# Substitutions in a minibinder against a response regulator receiver protein

The target was a response regulator receiver protein from Methanomicrobiaceae, possibly a single domain of it. Its binding site combined a helix and nearby loops, with charged side chains surrounding a small hydrophobic patch.

Target sequence: MSGDVERSADDPVKILIVEDDAIIAMDMEQVLNGKGYKVVGRVDRGEKALDAVEEKKPDIVLMDINIKGSLNGIDVAKMLLNDIHIKVIYVTAYSDVNMKEKAFETEPVGYLIKPVRETELIDMIRQATGGDS

Starting binder, 69 residues: MDERFERNFQYYLQRALEDPGFIYRMLRFVLRQFEEAYLRGDYELLEEYFRKYSREFVEFFEELRRRLQ

Modelled complex:
Amino acid sequence: MSGDVERSADDPVKILIVEDDAIIAMDMEQVLNGKGYKVVGRVDRGEKALDAVEEKKPDIVLMDINIKGSLNGIDVAKMLLNDIHIKVIYVTAYSDVNMKEKAFETEPVGYLIKPVRETELIDMIRQATGGDS
Amino acid sequence: MDERFERNFQYYLQRALEDPGFIYRMLRFVLRQFEEAYLRGDYELLEEYFRKYSREFVEFFEELRRRLQ
Repeated sequence: MSGDVERSADDPVKILIVEDDAIIAMDMEQVLNGKGYKVVGRVDRGEKALDAVEEKKPDIVLMDINIKGSLNGIDVAKMLLNDIHIKVIYVTAYSDVNMKEKAFETEPVGYLIKPVRETELIDMIRQATGGDS
Repeated sequence: MDERFERNFQYYLQRALEDPGFIYRMLRFVLRQFEEAYLRGDYELLEEYFRKYSREFVEFFEELRRRLQ
């Protein structure tokens, strides 16, 4: 049964996907909805990510670093730091140490390197929501 | 031309192996791009899309078949 999500269906974890590859974003949404999460939006650029966070109030932002617009994913995450209820998980192709160090200055709860297995994504989200207690 | 398809080829292969429904979602996205080019009357772009995606799809499905065997 659905042991993958520890909250009820009437209060699912809300997830915003920030990803400029429409195929990847649609696939992530399908996976997450199938596991009992609620994808509240998909955006492909930093400015729209900020708008969506304000409008949709997600619990988790799945954040690619290389996105369209003037703000990359790390820039967006820096602007979200003052909202202690929003958790950022990076999902990105960047694996080099310098980029990871810059990303970790934004205190993300996870950093996943593409390609990401479905189980890795779900496990990271479970860790981020800390569903014990 | 959407360079992110070429960049994400290995991601697409991994997802297709994990969930065959991913193949449908990928094809649907590409077909929408063809439709949009056709509706705009951009027939040169439509022809370019056919050439590029045909080659990429042959490669993709050959690699997918090889990994499923």

The binder's first helix lay across the target's Asp20, Asp21, Ile24 and Asp27 and reached its loop from Lys114 to Arg117. The second helix covered the target's Ile23 and its neighbors.

Every structure and outcome here was computed, and none was confirmed by experiment. Each variant was made from, and compared with, the best design so far, called the working design.

## 1. R4K

Introduced into the binder, R4K left the predicted affinity about the same. Lysine kept both the positive charge of Arg4 and its salt bridge to the target's Asp20, which probably made the two interchangeable here. The working design kept Arg4.

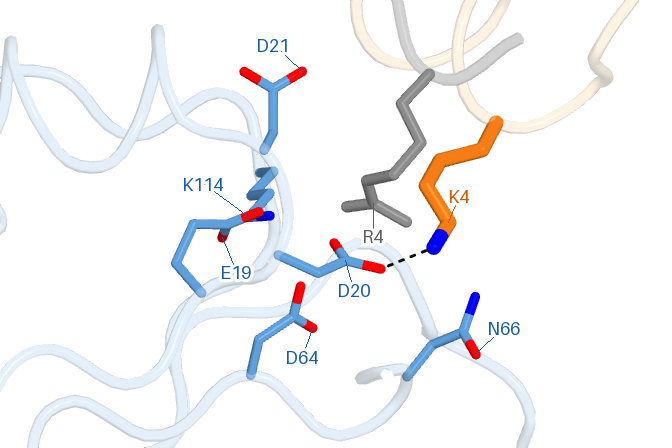
R4K, with the old side chain in gray, the new in orange, and target residues including Asp20 and Asn66 in blue. Each close-up shows one of several predicted models, with close polar atoms joined by dashes; the text follows the consensus of the predictions, so the two can differ.

## 2. Y12K

The Y12K variant was predicted to bind far better, and it became the working design. The binder's Tyr12 had hydrogen-bonded to the target's Asp21. Lys12 formed a salt bridge there while still lying against Ile23 and Ile24. Lysine plausibly suited both surfaces, offering a hydrocarbon stem to the isoleucines and a charged tip to the aspartate.

Nearby, the binder's Asn8 lost its hydrogen bond to Asp21, while Arg4 and Arg7 gained contacts with the target's Ala93, and Arg7 also reached Ile113.

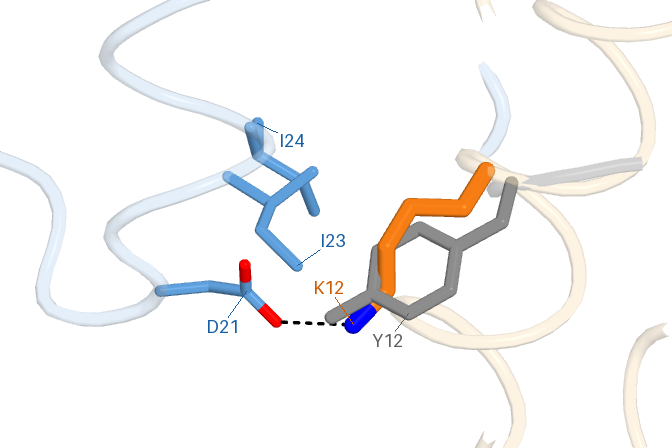
Y12K beside the target's Asp21, Ile23 and Ile24.

## 3. R4L and R25Q

With R4L and R25Q, expected binding fell far below that of the working design, and the binder could not be placed reliably. Arg4 had paired with the target's Asp20, and Arg25 had hydrogen-bonded to its Gln30. Removing two positive charges facing an acidic surface was a likely cause, though neither substitution could be blamed individually. Both were discarded.

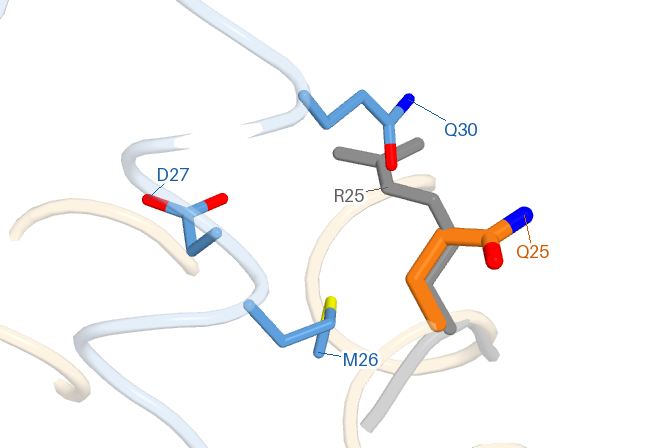
R25Q overlaid on the earlier design's pose, near the target's Met26, Asp27 and Gln30.

## 4. R15K

The predicted consequence of R15K for complex formation was a loss, so Arg15 stayed. This arginine had formed salt bridges with both Asp27 and Glu118 on the target, whereas lysine kept only the first. The binder's Tyr11 and Gln14 also lost contacts with the target's Val116. Arginine's broad guanidinium group probably spanned two carboxylates more easily than lysine's compact tip could.

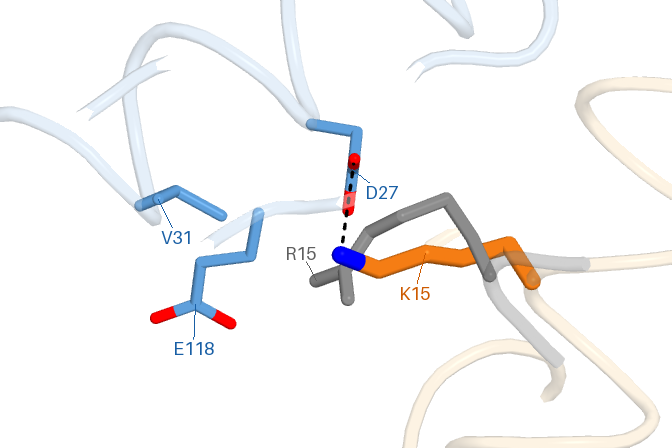
R15K with the target's Asp27, Val31 and Glu118.

## 5. E3D and N8M

Together, E3D and N8M greatly weakened predicted binding and were rejected. No dependable binding arrangement emerged. The binder's Glu3 had only grazed the target, whereas Asn8 had rested on its Ile24 and hydrogen-bonded to its Lys114. Methionine is poorly suited to that polar role, making N8M the likelier cause, although it was not tested alone.

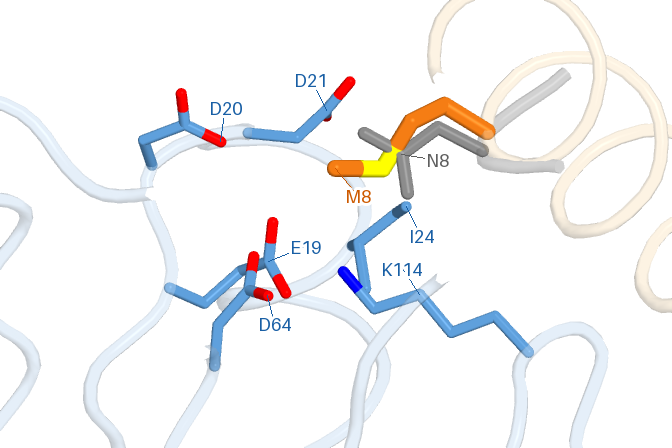
N8M among the target's Asp21, Ile24, Lys114 and neighbors.

## 6. L13V

L13V gave a computed affinity that was essentially conserved. Neither leucine nor the smaller valine made lasting contact with the target from this position in the first helix. Leu13 was retained.

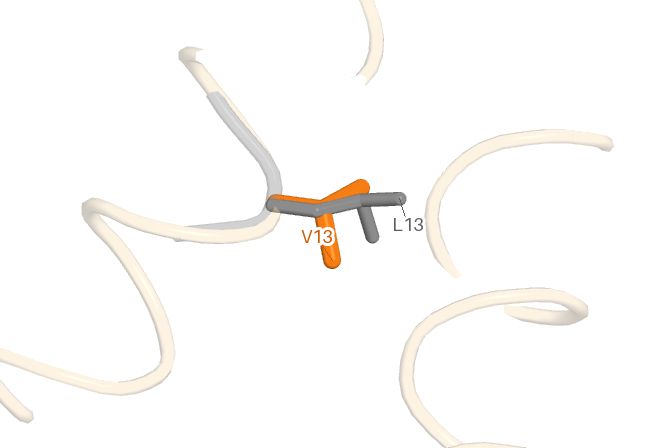
L13V, with no target residue near enough to be shown.

## 7. K12N

The K12N variant was modelled as binding far worse, with no clear placement on the target. Asparagine is short and neutral, so it could not reproduce the salt bridge to the target's Asp21 and presumably offered less surface to Ile23 and Ile24. Lys12 stayed.

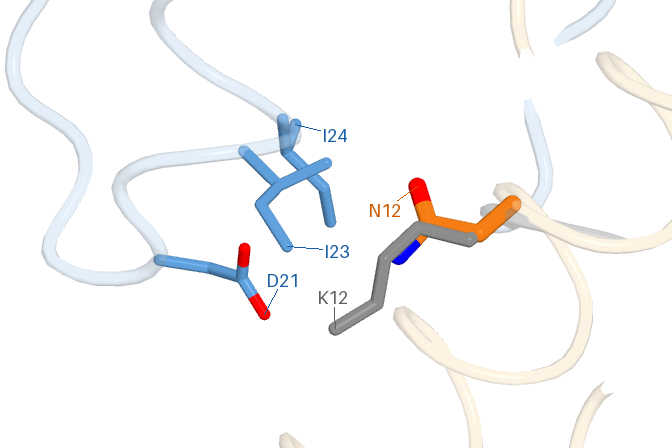
K12N superimposed on the earlier design's pose, beside the target's Asp21, Ile23 and Ile24.

## 8. Q14N and F29L

With Q14N and F29L, expected binding was about equal to that of the working design. The binder's Gln14 had hydrogen-bonded to the backbone of the target's Val116 and leaned on Arg117, while the shorter asparagine only brushed Pro115. Leu29 covered the target's Ala22, Ile23 and Met26 as Phe29 had, and the binder's Phe57 gained contact with Ile23. Both substitutions appeared tolerated, unless their effects cancelled, and neither was kept.

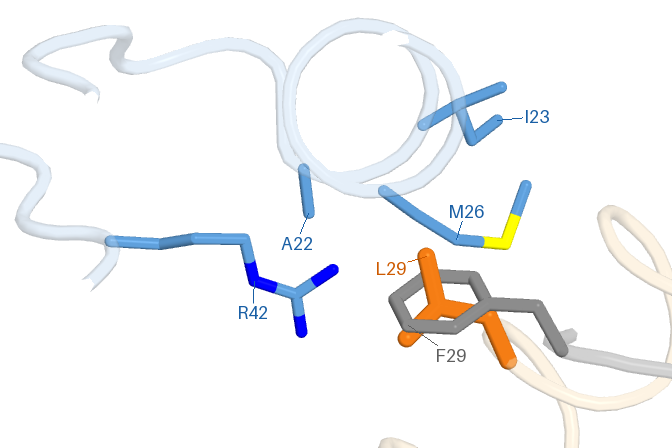
F29L against the target's Ala22, Ile23 and Met26.

## 9. N8D and Q14N

Pairing N8D with Q14N brought a large predicted loss, and the variant was dropped. Asp8 formed a salt bridge with the target's Lys114, but also placed a negative charge near its Glu19, Asp20 and Asp21. Asn14 again gave up the backbone hydrogen bond. Since Q14N had appeared tolerated in variant 8, repulsion at position 8 was the likelier explanation. A new salt bridge has to be weighed against all the charges around it.

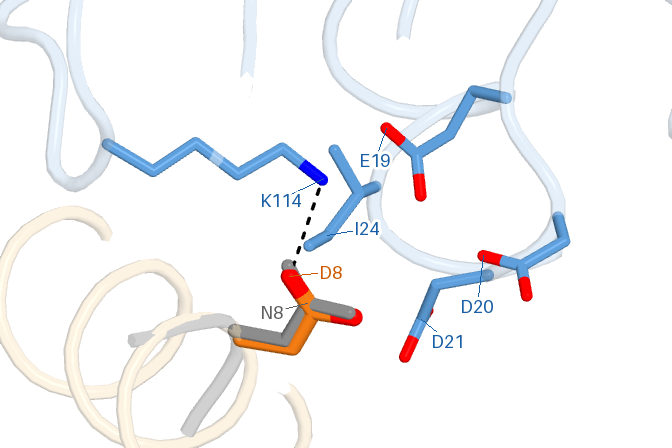
N8D near the target's Glu19, Asp20, Asp21 and Lys114.

## 10. K12W

K12W sharply weakened modelled binding and was not adopted. Tryptophan touched the target's Asp21 and Ile23 but lost the salt bridge and the contact with Ile24. The binder's Arg4 and Arg7 also lost contacts with the target's Ala93. Tyrosine, asparagine and tryptophan had all fared much worse than lysine, suggesting that neither bulk nor polarity could stand in for a long, positive side chain.

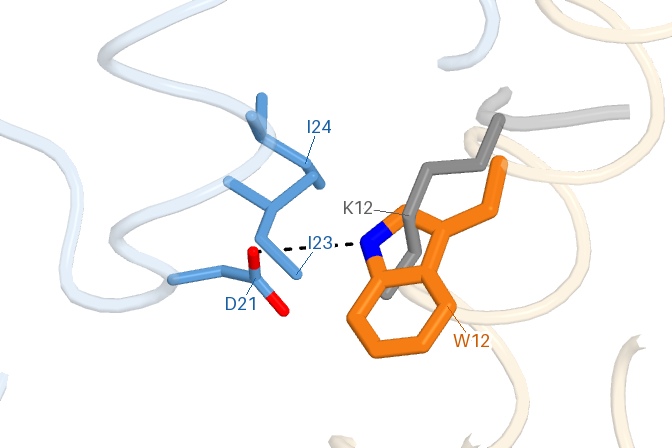
K12W next to the target's Asp21, Ile23 and Ile24.

## 11. R15E

Introducing R15E severely compromised the predicted affinity and left the binder's position uncertain. Glutamate probably turned the attraction to the target's Asp27 and Glu118 into repulsion. The order of arginine, then lysine, then glutamate suggested that both charge and shape mattered. Arg15 remained.

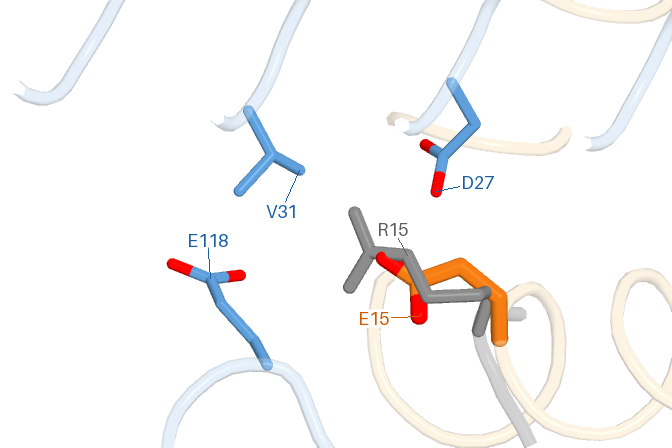
R15E laid over the earlier design's pose, with the target's Asp27, Val31 and Glu118.

## 12. F22W

The F22W variant was predicted to bind worse, so Phe22 stayed. Tryptophan preserved the contacts with the target's Ile23 and Asp27 and added a hydrogen bond to Asp27. However, the binder's Tyr11 traded contacts with the target's Lys114 and Val116 for Asp27, and Arg25 no longer packed against its Gln30. The larger ring may have disturbed its neighbors more than the new bond could repay.

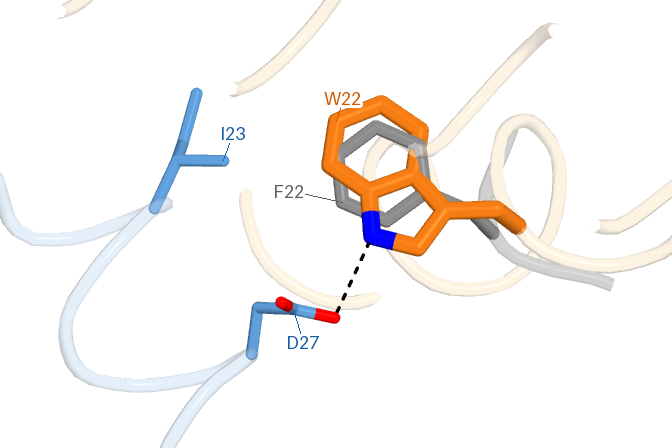
F22W beside the target's Ile23 and Asp27.

## 13. R4K and F50A

With R4K and F50A, expected binding exceeded that of the working design, and both were carried forward. Lys4 kept the salt bridge to the target's Asp20, lost contact with Ala93 and gained a hydrogen bond to the backbone of Asn66. Position 50, in the binder's third helix, had no stable target contact before or after. R4K alone had been neutral, but that was before Y12K, so the gain could not be assigned to either substitution.

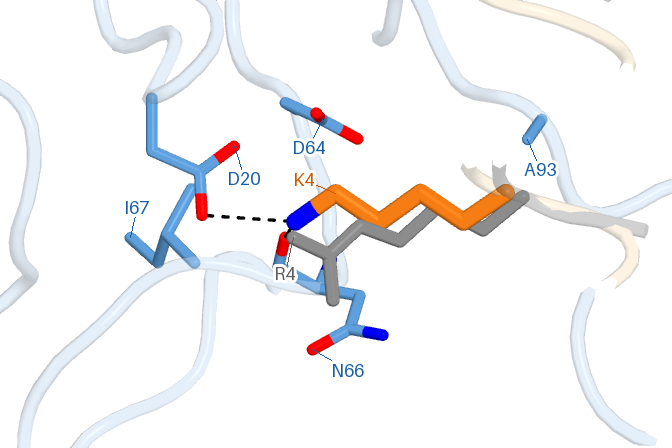
R4K near the target's Asp20, Asn66 and Ala93.

## 14. F9L

F9L brought a predicted gain in complex formation and joined the working design. Neither side chain at this first-helix position held a contact with the target. Elsewhere, the binder's Arg25 gained a hydrogen bond to the target's Gln30, while Arg7 lost one to the backbone of Ala93. That exchange did not explain the gain, which may have come from altered packing within the binder.

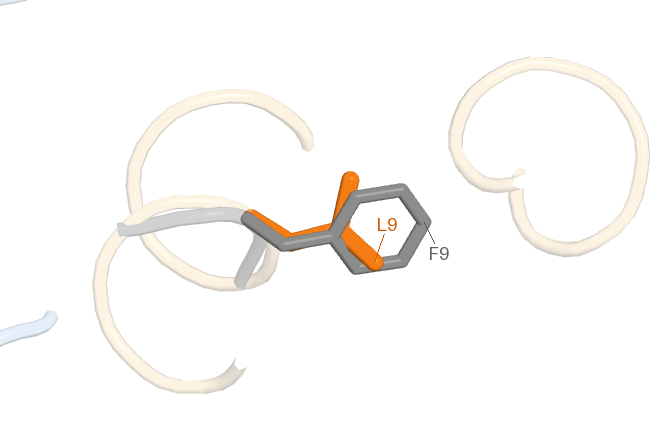
F9L, with no target residue close enough to appear.

## 15. Q10E and R25A

Q10E with R25A greatly weakened computed binding, and neither was kept. Glu10 touched the target's Pro115 as Gln10 had. Ala25, however, lost the arginine's salt bridge to the target's Asp27 and hydrogen bond to Gln30, and the binder's Arg15 lost its salt bridge to Glu118. The contacts pointed toward R25A, but both substitutions made the binder more negative, and their effects were not separated.

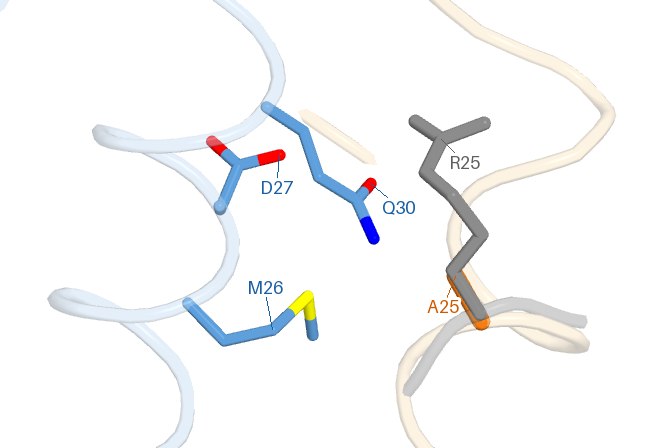
R25A with the target's Met26, Asp27 and Gln30.

## 16. E47A

E47A left the predicted affinity roughly unchanged. This third-helix position made no persistent target contact with either residue, so its charge probably mattered little. The working design kept Glu47.

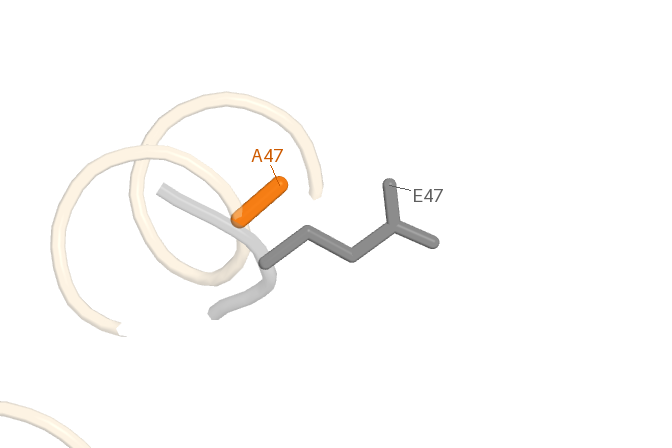
E47A, with no target residue within drawing range.

## 17. Q33I

The Q33I variant was expected to bind about as well as the working design and was not adopted. Gln33, in the binder's second helix, had only skimmed the target's Ala22, and isoleucine made no regular contact. A new hydrogen bond from the binder's Glu18 to the backbone of the target's Glu118 brought no evident benefit.

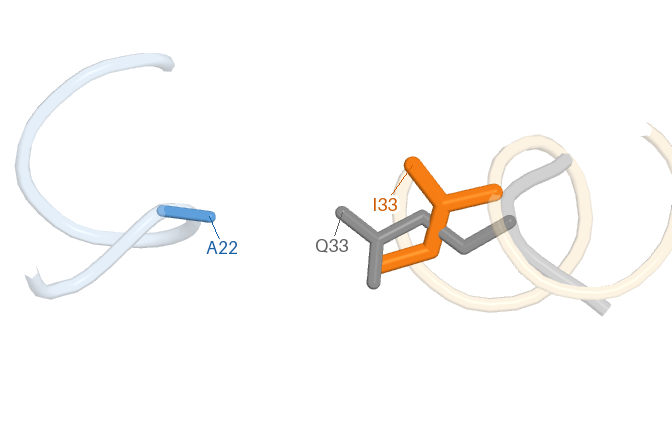
Q33I near the target's Ala22.

## The final design

The best design was variant 14, carrying R4K, F9L, Y12K and F50A. It was predicted to bind far better than the starting binder, with a confidently modelled interface.

Final sequence: MDEKFERNLQYKLQRALEDPGFIYRMLRFVLRQFEEAYLRGDYELLEEYARKYSREFVEFFEELRRRLQ

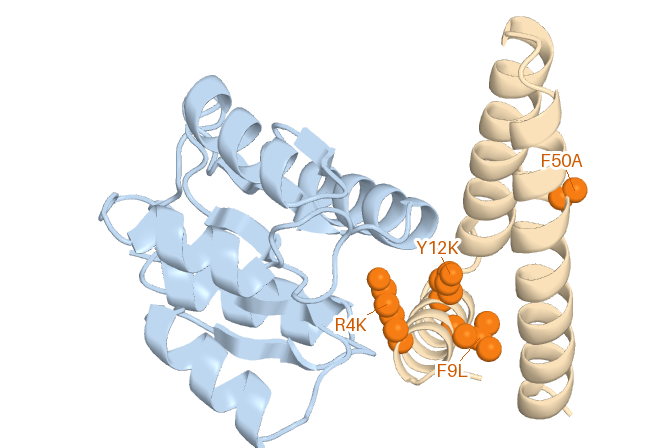
The final complex, with the target in pale blue, the binder in pale orange and the substituted side chains as orange spheres.

## What the predictions favored

Above all, the predictions favored long, positive binder side chains facing the target's acids. The clearest cases were Lys12 against Asp21 and Arg15 between Asp27 and Glu118. Lysine or arginine served at position 4 opposite Asp20, while Arg25 engaged Asp27 and Gln30, although its value was inferred only from paired substitutions.

Between these charges, the binder's Tyr11 covered the target's Ile24 and the loop around Pro115, and neutral, polar Asn8 hydrogen-bonded to its Lys114. The binder's Phe22, Met26 and Phe29 made a hydrophobic cover for the target's Ile23, with leucine apparently acceptable at position 29. Away from the interface, Leu9 was favored over phenylalanine for reasons the contacts did not reveal.

The predictions argued against tryptophan at binder positions 12 and 22, against neutral residues at 12, and probably against stripping the charge from 4 or 25. They also disfavored acidic side chains facing the target's own acids, clearly at position 15 and probably at position 8.